The target is the bacterial ATP synthase epsilon chain.

Target sequence: MALNVELVSPTQQVWSGQAVMVSARTTDGDLGILPGHTPLFGVLVDGAVSIKGVDGTTKEFNVQGGFLSVSNNRVSILTESVN

Starting antibody Fv, numbered sequentially along each chain: VH: QVQLVQSGAEVKKPGSSVKVSCKASGGNFRRSDFSWVRQAPGQGLEWMGGILVILGYTNYAQKFQGRVTITADESTSTAYMELSSLRSEDTAVYYCARLTPFPLPGGPGYLLIMDIWGQGTTVTVSS VL: QSALTQPASVSASPGQSITISCTGTSSDLGENSVVSWYQQHPGKAPKLLIFDNSRRLSGVSHRFSGSKSGNTASLTISGLQAEDEADYYCSSPEGLLETVFGTGTKVTVL

Predicted starting complex, target first:
Amino acid sequence: MALNVELVSPTQQVWSGQAVMVSARTTDGDLGILPGHTPLFGVLVDGAVSIKGVDGTTKEFNVQGGFLSVSNNRVSILTESVN
Amino acid sequence: QVQLVQSGAEVKKPGSSVKVSCKASGGNFRRSDFSWVRQAPGQGLEWMGGILVILGYTNYAQKFQGRVTITADESTSTAYMELSSLRSEDTAVYYCARLTPFPLPGGPGYLLIMDIWGQGTTVTVSS
Amino acid sequence: QSALTQPASVSASPGQSITISCTGTSSDLGENSVVSWYQQHPGKAPKLLIFDNSRRLSGVSHRFSGSKSGNTASLTISGLQAEDEADYYCSSPEGLLETVFGTGTKVTVL
Repeated sequence: MALNVELVSPTQQVWSGQAVMVSARTTDGDLGILPGHTPLFGVLVDGAVSIKGVDGTTKEFNVQGGFLSVSNNRVSILTESVN
Repeated sequence: QVQLVQSGAEVKKPGSSVKVSCKASGGNFRRSDFSWVRQAPGQGLEWMGGILVILGYTNYAQKFQGRVTITADESTSTAYMELSSLRSEDTAVYYCARLTPFPLPGGPGYLLIMDIWGQGTTVTVSS
Repeated sequence: QSALTQPASVSASPGQSITISCTGTSSDLGENSVVSWYQQHPGKAPKLLIFDNSRRLSGVSHRFSGSKSGNTASLTISGLQAEDEADYYCSSPEGLLETVFGTGTKVTVL
């Protein structure tokens, strides 16, 4: 079982793929999203988003604000910019 | 509290387009999310698409991909849904709804709920 | 786009209780999904009653209750009244901003 993840900015899809975990920081605290997570919408703070792929590798993206949504193992990370 | 007022009824010919407006009053429009839902006569509710206003992010149902465009104008606090290449089966009532964040117990995060709806706009497609 | 399955109609006399089911296909309404319920009177916009499976929206009568077990959610209306005659829809989130609705149930008060 895996998460289907997309990370997008207003101008492009920065990353997409299958993952076993997504970590992010929200205004209300830190999140760890695993497969089977119940629906959630979160407001991101500036910081790292970490995506652990099904291949065991981890990618890290520095986002500047935005939103995270999960439902039905789909994770959408929407940000104004990525560095 | 937030109210949504939609544009009036329209009669359209097949092959034309319709643009329905949804004016929000109250709340923070820029930080709002909106969905568009339609209902053909005697039929159920069908989600068409939505917009996250602050980022301009849109998501559309596969069925309408390529024919629907959802936009927002912050200066007038108005969301729009435009449906092109109209056919008779597009005859329906079109609703806008605001997605309201509801805090999850024990945090962090929210559940988005559609608790605020416009009054609906009837679009009739006939030759 | 799939739809959640509801019975087409349910009827009962005033004062009785009814239950409306909402069932996803094996891939649509899983154990970790959440369900909302809407009431719609003729000519009116839908009105949210229940969200997060069982949470009543403020101002909604306690005669309405919701539950979910496995792939099936239920809306129960106790003490049925004439104004409860309406169409009822379940829904579940599928992705960001995305909602799937049930097929709808017409409730008739006899």

All the structures and outcomes that follow came from computational prediction, and none was measured in an experiment.

## Step 1: Heavy-chain 52 and 104

Consider heavy-chain leucine 52 to glutamate and leucine 104 to lysine, which together greatly worsened predicted binding. In the starting design, Leu52 had rested against the target's Phe41 and Phe67, and Leu104 against its Leu40. The variant could not be placed reliably. Putting charges against hydrophobic surface was a likely cost, though the two changes could not be separated.

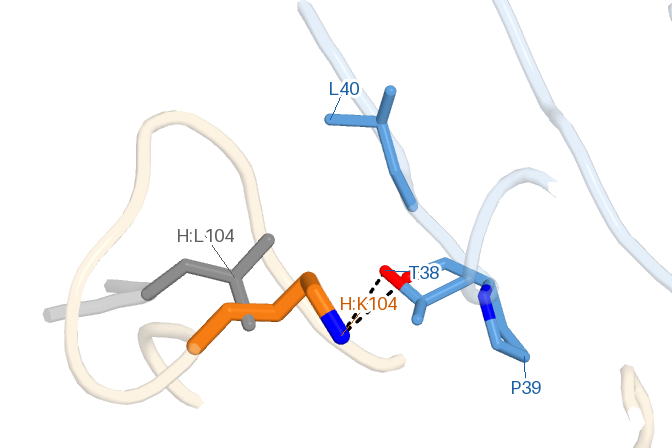
Heavy-chain leucine 104 to lysine, with the old side chain in gray, the new one in orange, and target Thr38, Pro39 and Leu40 in blue. Each close-up shows one of several predicted models, with close polar atoms joined by dashes; the description keeps to bonds found in a majority of the models.

## Step 2: Light-chain 28 and 34

The binder bearing light-chain aspartate 28 to threonine and valine 34 to tyrosine fell far below the parent, still the starting design, in predicted binding. Asp28 had only grazed the target's Asn72, while Val34 had sat against its Pro39. No dependable bound structure emerged, so we can only suspect that tyrosine was too large for valine's place.

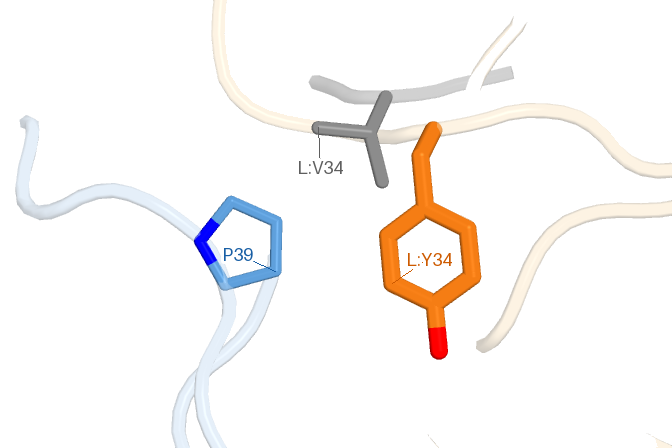
Light-chain valine 34 to tyrosine, beside target Pro39.

## Step 3: Heavy-chain 54 and light-chain 32

With heavy-chain isoleucine 54 to glycine and light-chain asparagine 32 to tyrosine, the variant was predicted to bind less strongly than the parent. Glycine gave up isoleucine's contact with the target's Phe67 and merely brushed its Glu80. Tyrosine stayed against target Gly36 but lost asparagine's hydrogen bond to that backbone. Either loss might have outweighed a new contact between heavy-chain Leu111 and target Pro39.

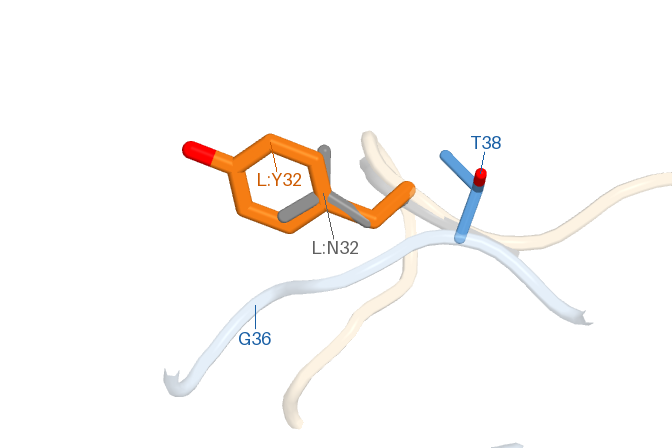
Light-chain asparagine 32 to tyrosine, near target Gly36 and Thr38.

## Step 4: Heavy-chain 55 and 57

The variant with heavy-chain leucine 55 to methionine and tyrosine 57 to phenylalanine, modelled on the target, seemed about as good a binder as the parent. Methionine kept the target's Phe67 and Leu78 and traded its Glu80 for Thr79. Phenylalanine kept target Leu78 but lost Val8. These conservative changes apparently preserved enough hydrophobic contact, but with no gain, the parent stayed.

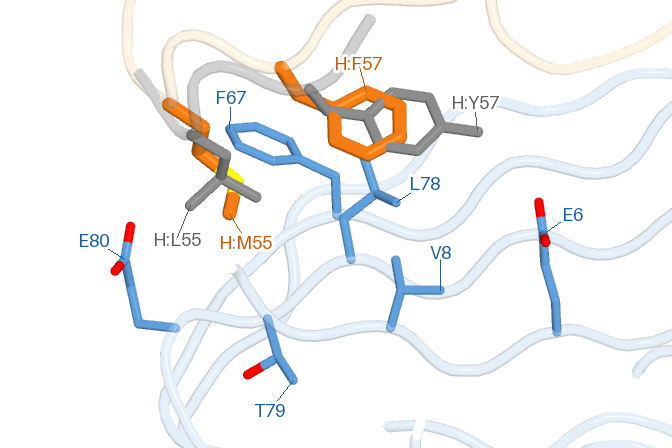
Heavy-chain leucine 55 to methionine and tyrosine 57 to phenylalanine, with target Val8, Phe67, Leu78, Thr79 and Glu80.

## Step 5: Heavy-chain 108 and light-chain 96

Heavy-chain proline 108 to histidine and light-chain leucine 96 to isoleucine left the binder holding the target less tightly, by prediction. Proline had lain across the target's Asp28, Gly29 and Leu31. Histidine kept Leu31 and hydrogen-bonded to the Asp28 backbone, while isoleucine lost leucine's contact with target Phe41.

Heavy-chain Gly109 gained a hydrogen bond to target Asp28, but heavy-chain Tyr110 lost one, and light-chain Glu94 and Gly95 lost their backbone bonds to target Arg74 and Ser71. The new shapes may have unsettled both CDR3 loops.

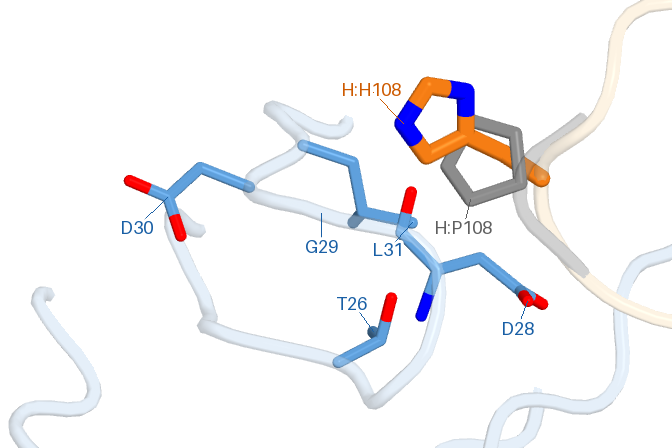
Heavy-chain proline 108 to histidine, with target Asp28, Gly29 and Leu31.

## Step 6: Heavy-chain 110 and light-chain 93

Heavy-chain tyrosine 110 to arginine and light-chain proline 93 to tyrosine were evaluated together, and the prediction was unfavorable. Arginine turned a hydrogen bond with the target's Asp28 into a salt bridge and kept the backbone bond to its Phe41, but lost the ring's contact there. Light-chain Tyr93 exchanged contact with target Pro39 for a backbone bond to Ser71.

Light-chain Leu96 also left target Phe41, and light-chain Glu98 lost its salt bridge to target Arg74. The new polar contacts seemingly did not cover these losses.

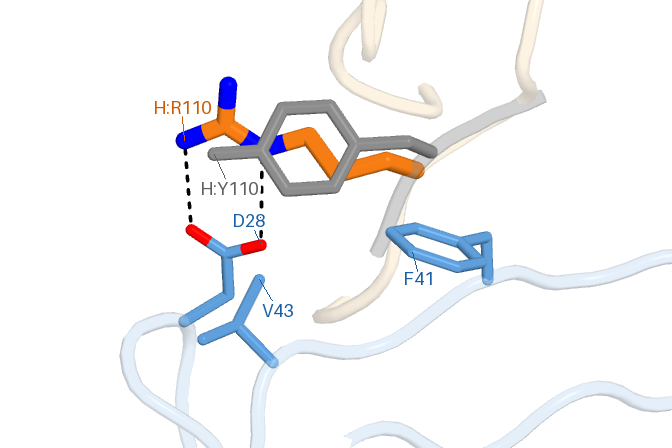
Heavy-chain tyrosine 110 to arginine, with target Asp28 and Phe41.

## Step 7: Heavy-chain 104 and light-chain 93

Now take heavy-chain leucine 104 to asparagine and light-chain proline 93 to alanine, which sharply weakened predicted binding. The old residues had touched the target's Leu40 and Pro39, respectively, and the variant's placement was uncertain. Asparagine is a poor partner for leucine, and alanine restrains a loop less than proline does, so either could have contributed.

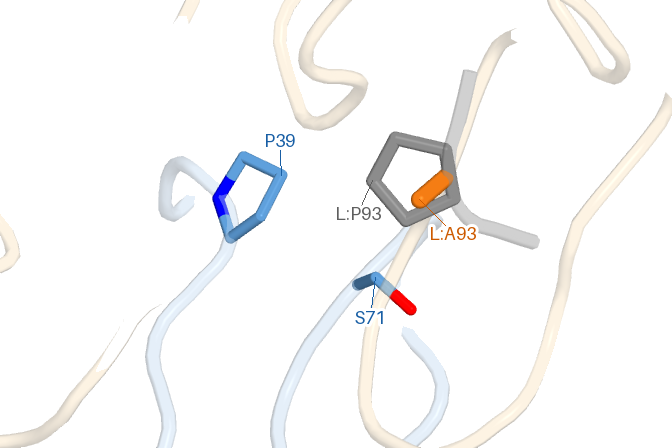
Light-chain proline 93 to alanine, laid onto the parent's pose near target Pro39 and Ser71.

## Step 8: Heavy-chain 103 and light-chain 94

The binder bearing heavy-chain proline 103 to lysine and light-chain glutamate 94 to aspartate outperformed the parent in predicted binding. Proline had made no lasting contact, whereas lysine reached the target's Asp28 and formed a salt bridge. Aspartate kept glutamate's hydrogen bonds to target Asn72 and Arg74 and added a salt bridge to Arg74.

Heavy-chain Leu104 lost target Leu40, and light-chain Leu96 lost target Phe41 and Ser69, but the new charge pairs plausibly compensated. Both changes were carried forward.

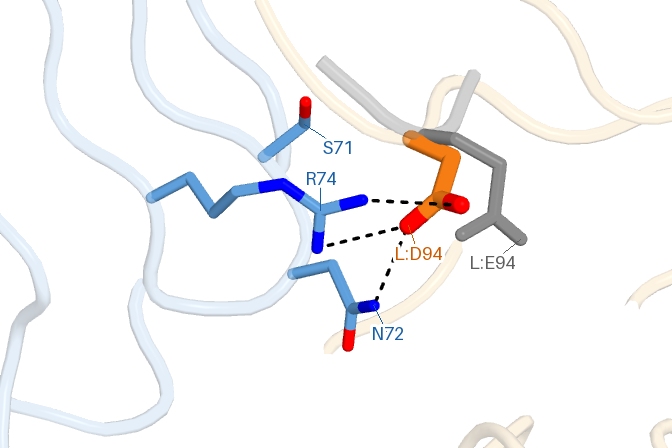
Light-chain glutamate 94 to aspartate, with target Ser71, Asn72 and Arg74.

## Step 9: Heavy-chain 55 and light-chain 94

With heavy-chain leucine 55 to proline and light-chain aspartate 94 to glutamate, the variant was expected to bind far less strongly than the new parent. The restored glutamate made the same contacts as aspartate, salt bridge included. Proline, however, kept the target's Phe67 while losing its Leu78 and Glu80, and the neighboring heavy-chain Ile54 and Tyr57 lost target Phe67 and Val8. Despite contacts gained around target Pro39 and Phe41, a distorted CDR-H2 loop seemed the likelier explanation.

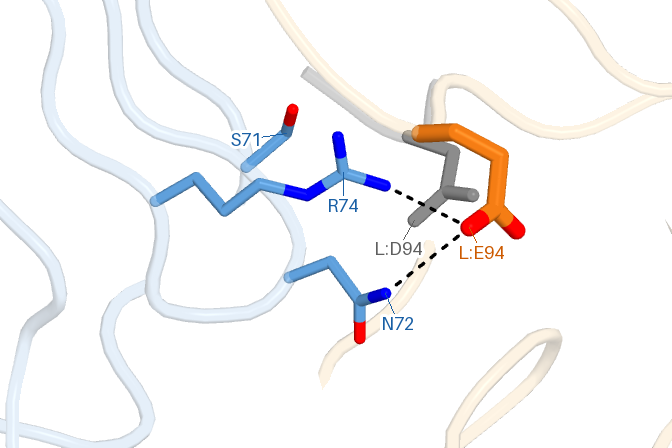
Light-chain aspartate 94 to glutamate, with target Ser71, Asn72 and Arg74.

## Step 10: Heavy-chain 54 and 113, light-chain 33

The variant with heavy-chain isoleucine 54 to histidine, heavy-chain isoleucine 113 to valine and light-chain serine 33 to asparagine seemed a stronger binder when modelled. Histidine lay against the target's Phe67, as isoleucine had. Heavy-chain position 113 still made no steady contact, and light-chain position 33 still just skimmed target Pro39. Heavy-chain Leu104 regained target Leu40, while heavy-chain Leu55 lost target Leu78. These contacts did not clearly explain the gain. All three changes entered the parent.

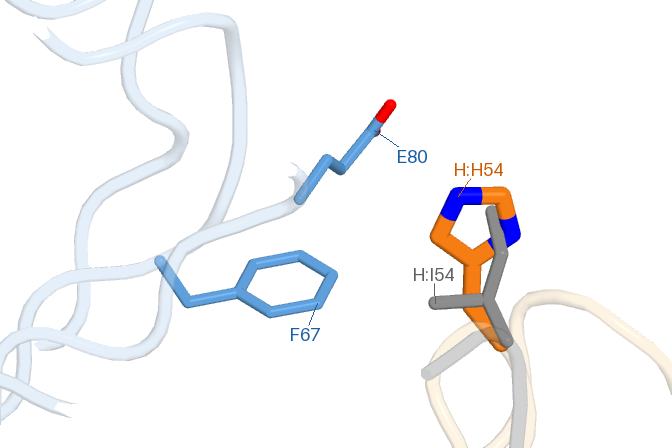
Heavy-chain isoleucine 54 to histidine, with target Phe67 and Glu80.

## Step 11: Light-chain 94 and 95

Light-chain aspartate 94 to tyrosine and glycine 95 to tyrosine probably left the binder gripping less tightly, according to the prediction. Tyr94 still engaged the target's Asn72 but lost the backbone bond to its Arg74. Tyr95 hydrogen-bonded to target Glu6 and Ser76 and leaned on Arg74, yet gave up glycine's backbone bond to Ser71. The loop's original backbone fit may have mattered more than the added side-chain contacts.

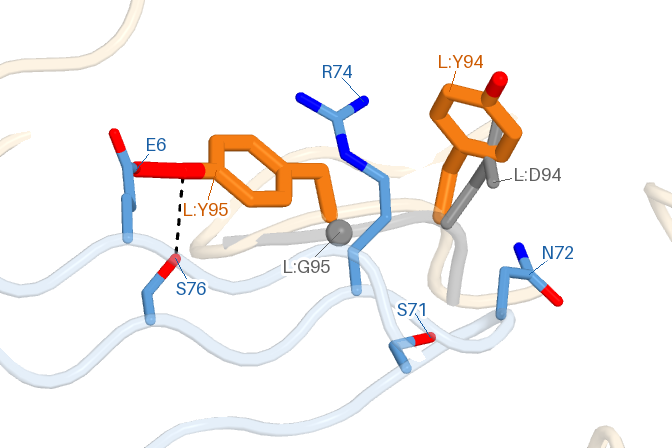
Light-chain aspartate 94 to tyrosine and glycine 95 to tyrosine, with target Glu6, Ser71, Asn72, Arg74 and Ser76.

## Step 12: Heavy-chain 52 and light-chain 95

For heavy-chain leucine 52 to arginine with light-chain glycine 95 to histidine, the computed verdict was strongly unfavorable. No trustworthy arrangement of the complex was found. As in step 1, a charge had replaced the leucine touching the target's Phe41 and Phe67. As in step 11, a ring had replaced the glycine bonded to its Ser71. Either could have spoiled the fit.

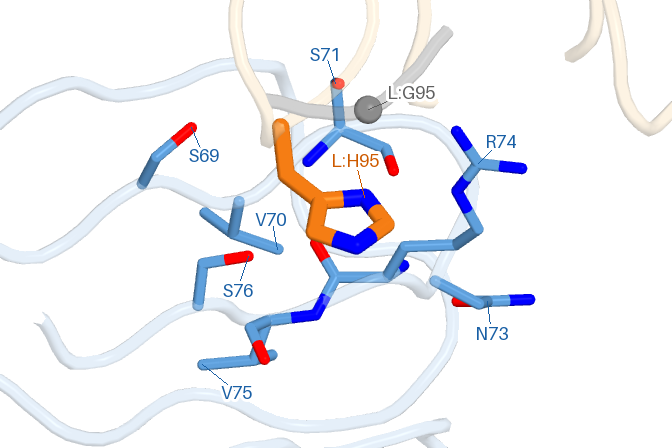
Light-chain glycine 95 to histidine, laid onto the parent's pose near target Ser71, Arg74 and Ser76.

## Step 13: Heavy-chain 33 and 53

Consider next heavy-chain aspartate 33 to isoleucine and valine 53 to serine, which improved predicted binding. Aspartate, in CDR-H1, had hardly reached the target's Phe41, and isoleucine settled against it. Position 53 had no steady contact before or after, and heavy-chain Leu55 lost target Phe67. Replacing a charge with a hydrocarbon beside an aromatic ring was the natural explanation, although serine could have helped indirectly. This variant became the parent.

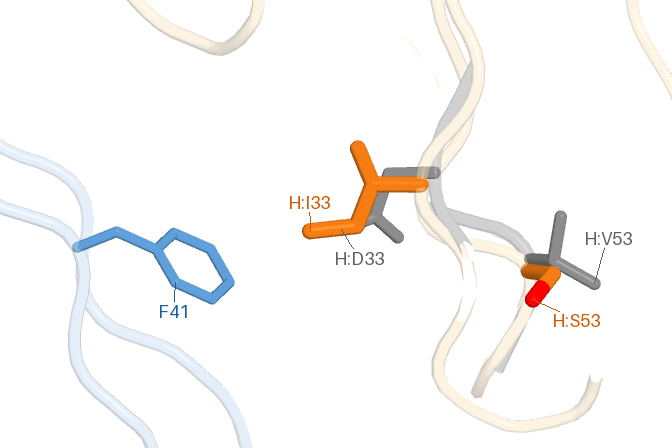
Heavy-chain aspartate 33 to isoleucine and valine 53 to serine, with target Phe41.

## Step 14: Heavy-chain 109 and 112, light-chain 93

The binder bearing heavy-chain glycine 109 to threonine, heavy-chain leucine 112 to aspartate and light-chain proline 93 to serine badly underperformed the parent in the predictions. Glycine's backbone had bonded to the target's Asp28, leucine had touched its Phe41, and proline its Pro39. Without a credible bound structure, the cause stayed open, but aspartate beside Phe41 ran opposite to the chemistry of step 13.

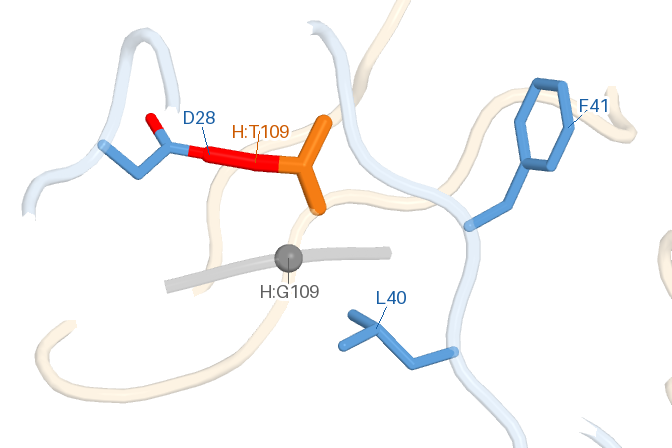
Heavy-chain glycine 109 to threonine, with target Asp28, Leu40 and Phe41.

## Step 15: Heavy-chain 110 and light-chain 34

With heavy-chain tyrosine 110 to asparagine and light-chain valine 34 to isoleucine, the variant was computed to bind less strongly than the parent. Isoleucine kept valine's contact with the target's Pro39. Asparagine kept the backbone bond to target Phe41 and hydrogen-bonded to Asp28, where tyrosine had rested, but heavy-chain Gly109 lost its own bond to Asp28. Tyrosine may have helped hold this loop in position.

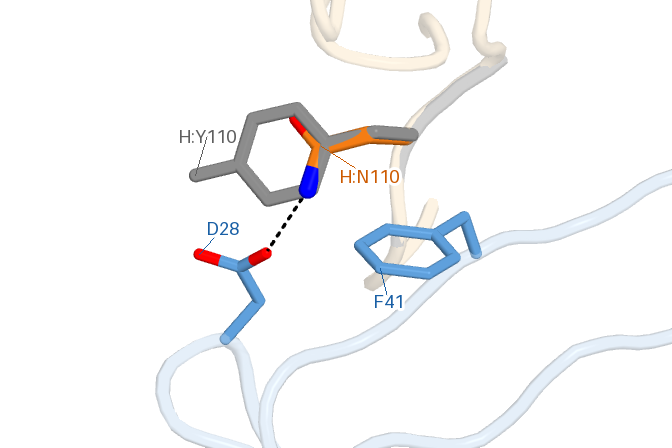
Heavy-chain tyrosine 110 to asparagine, with target Asp28 and Phe41.

## Step 16: Heavy-chain 55, 108 and 111

The variant with heavy-chain leucine 55 to phenylalanine, proline 108 to alanine and leucine 111 to phenylalanine was modelled as a much weaker binder. Leu55 had touched only the target's Glu80, and Phe55 added its Pro10, Phe67, Leu78 and Thr79. Phe111 made firmer contact with target Pro39.

However, alanine largely surrendered proline's hold on target Asp28, Gly29 and Leu31. Heavy-chain His54 lost target Phe67, and heavy-chain Tyr57 and Gly109 lost hydrogen bonds to target Thr79 and Asp28. The extra bulk apparently could not make up for this.

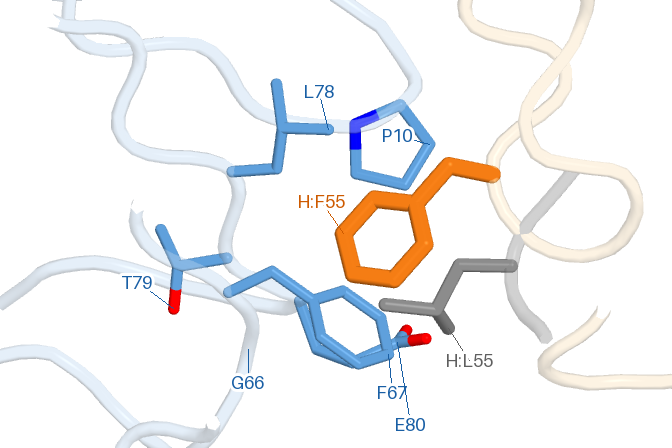
Heavy-chain leucine 55 to phenylalanine, with target Pro10, Phe67, Leu78, Thr79 and Glu80.

## Step 17: Heavy-chain 55 and 110

Heavy-chain leucine 55 to phenylalanine and tyrosine 110 to histidine left the binder with a looser predicted hold on the target. Histidine hydrogen-bonded to the target's Asp28 and kept the backbone bond to its Phe41. Phe55 made the same broad contacts as in step 16.

Again heavy-chain His54 lost target Phe67, and heavy-chain Tyr57 lost its bond to target Thr79, this time engaging Glu6. Heavy-chain Arg31 picked up target Phe67, but heavy-chain Leu52 lost target Phe41. The repeated losses suggested that the larger ring displaced its neighbors.

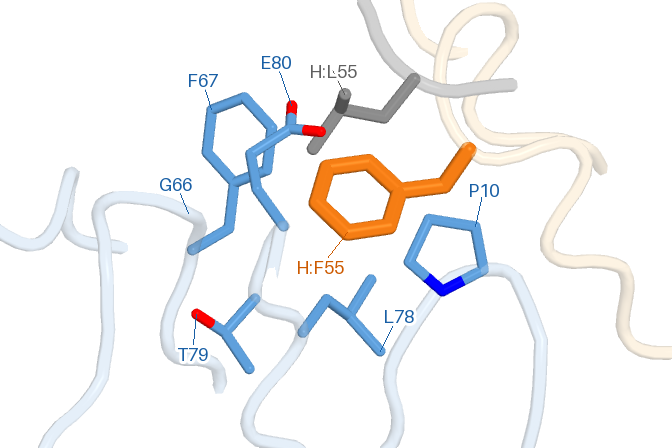
Heavy-chain leucine 55 to phenylalanine in this variant, with target Pro10, Phe67, Leu78, Thr79 and Glu80.

## The design and its target

The best design came from step 13 and was predicted to bind far better than the start, with a reliably modelled interface. It carried the changes from steps 8, 10 and 13.

Final sequence: VH: QVQLVQSGAEVKKPGSSVKVSCKASGGNFRRSIFSWVRQAPGQGLEWMGGILSHLGYTNYAQKFQGRVTITADESTSTAYMELSSLRSEDTAVYYCARLTPFKLPGGPGYLLVMDIWGQGTTVTVSS VL: QSALTQPASVSASPGQSITISCTGTSSDLGENNVVSWYQQHPGKAPKLLIFDNSRRLSGVSHRFSGSKSGNTASLTISGLQAEDEADYYCSSPDGLLETVFGTGTKVTVL

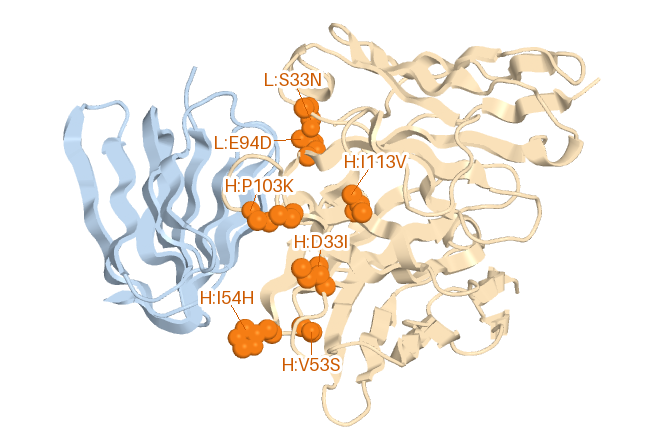
The whole final complex, with the target in pale blue, the binder in pale orange, and side chains that differ from the start as orange spheres.

Because changes always came in groups, the lessons for single positions remain inferences. Around the target's Phe41 and Phe67, the predictions favored medium-sized hydrophobic side chains: heavy-chain Ile33, Leu52 and Leu112. Heavy-chain His54 both touched target Phe67 and hydrogen-bonded to Glu80, and heavy-chain Tyr57 bonded to the backbone of target Val8 and Thr79. Heavy-chain Leu104 covered target Leu40, light-chain Val34 and Pro93 covered target Pro39, and light-chain Leu96 covered target Ser76 and Leu78.

At the target's Asp28, they favored a positive partner, heavy-chain Lys103, with heavy-chain Pro108, Gly109 and Tyr110 fitted alongside. At its Ser71 and Asn72, they favored compact, hydrogen-bonding light-chain Gly95 and Asp94, with light-chain Asn32 bonding to target Gly36.

The predictions argued against charged or polar replacements for heavy-chain leucines 52, 104 and 112, against proline or phenylalanine at heavy-chain 55, and against rings at light-chain 95. They also favored keeping heavy-chain Pro108 and Tyr110 and light-chain Pro93. Above all, they favored adding well-matched contacts while preserving the loops' backbone hydrogen bonds to the target.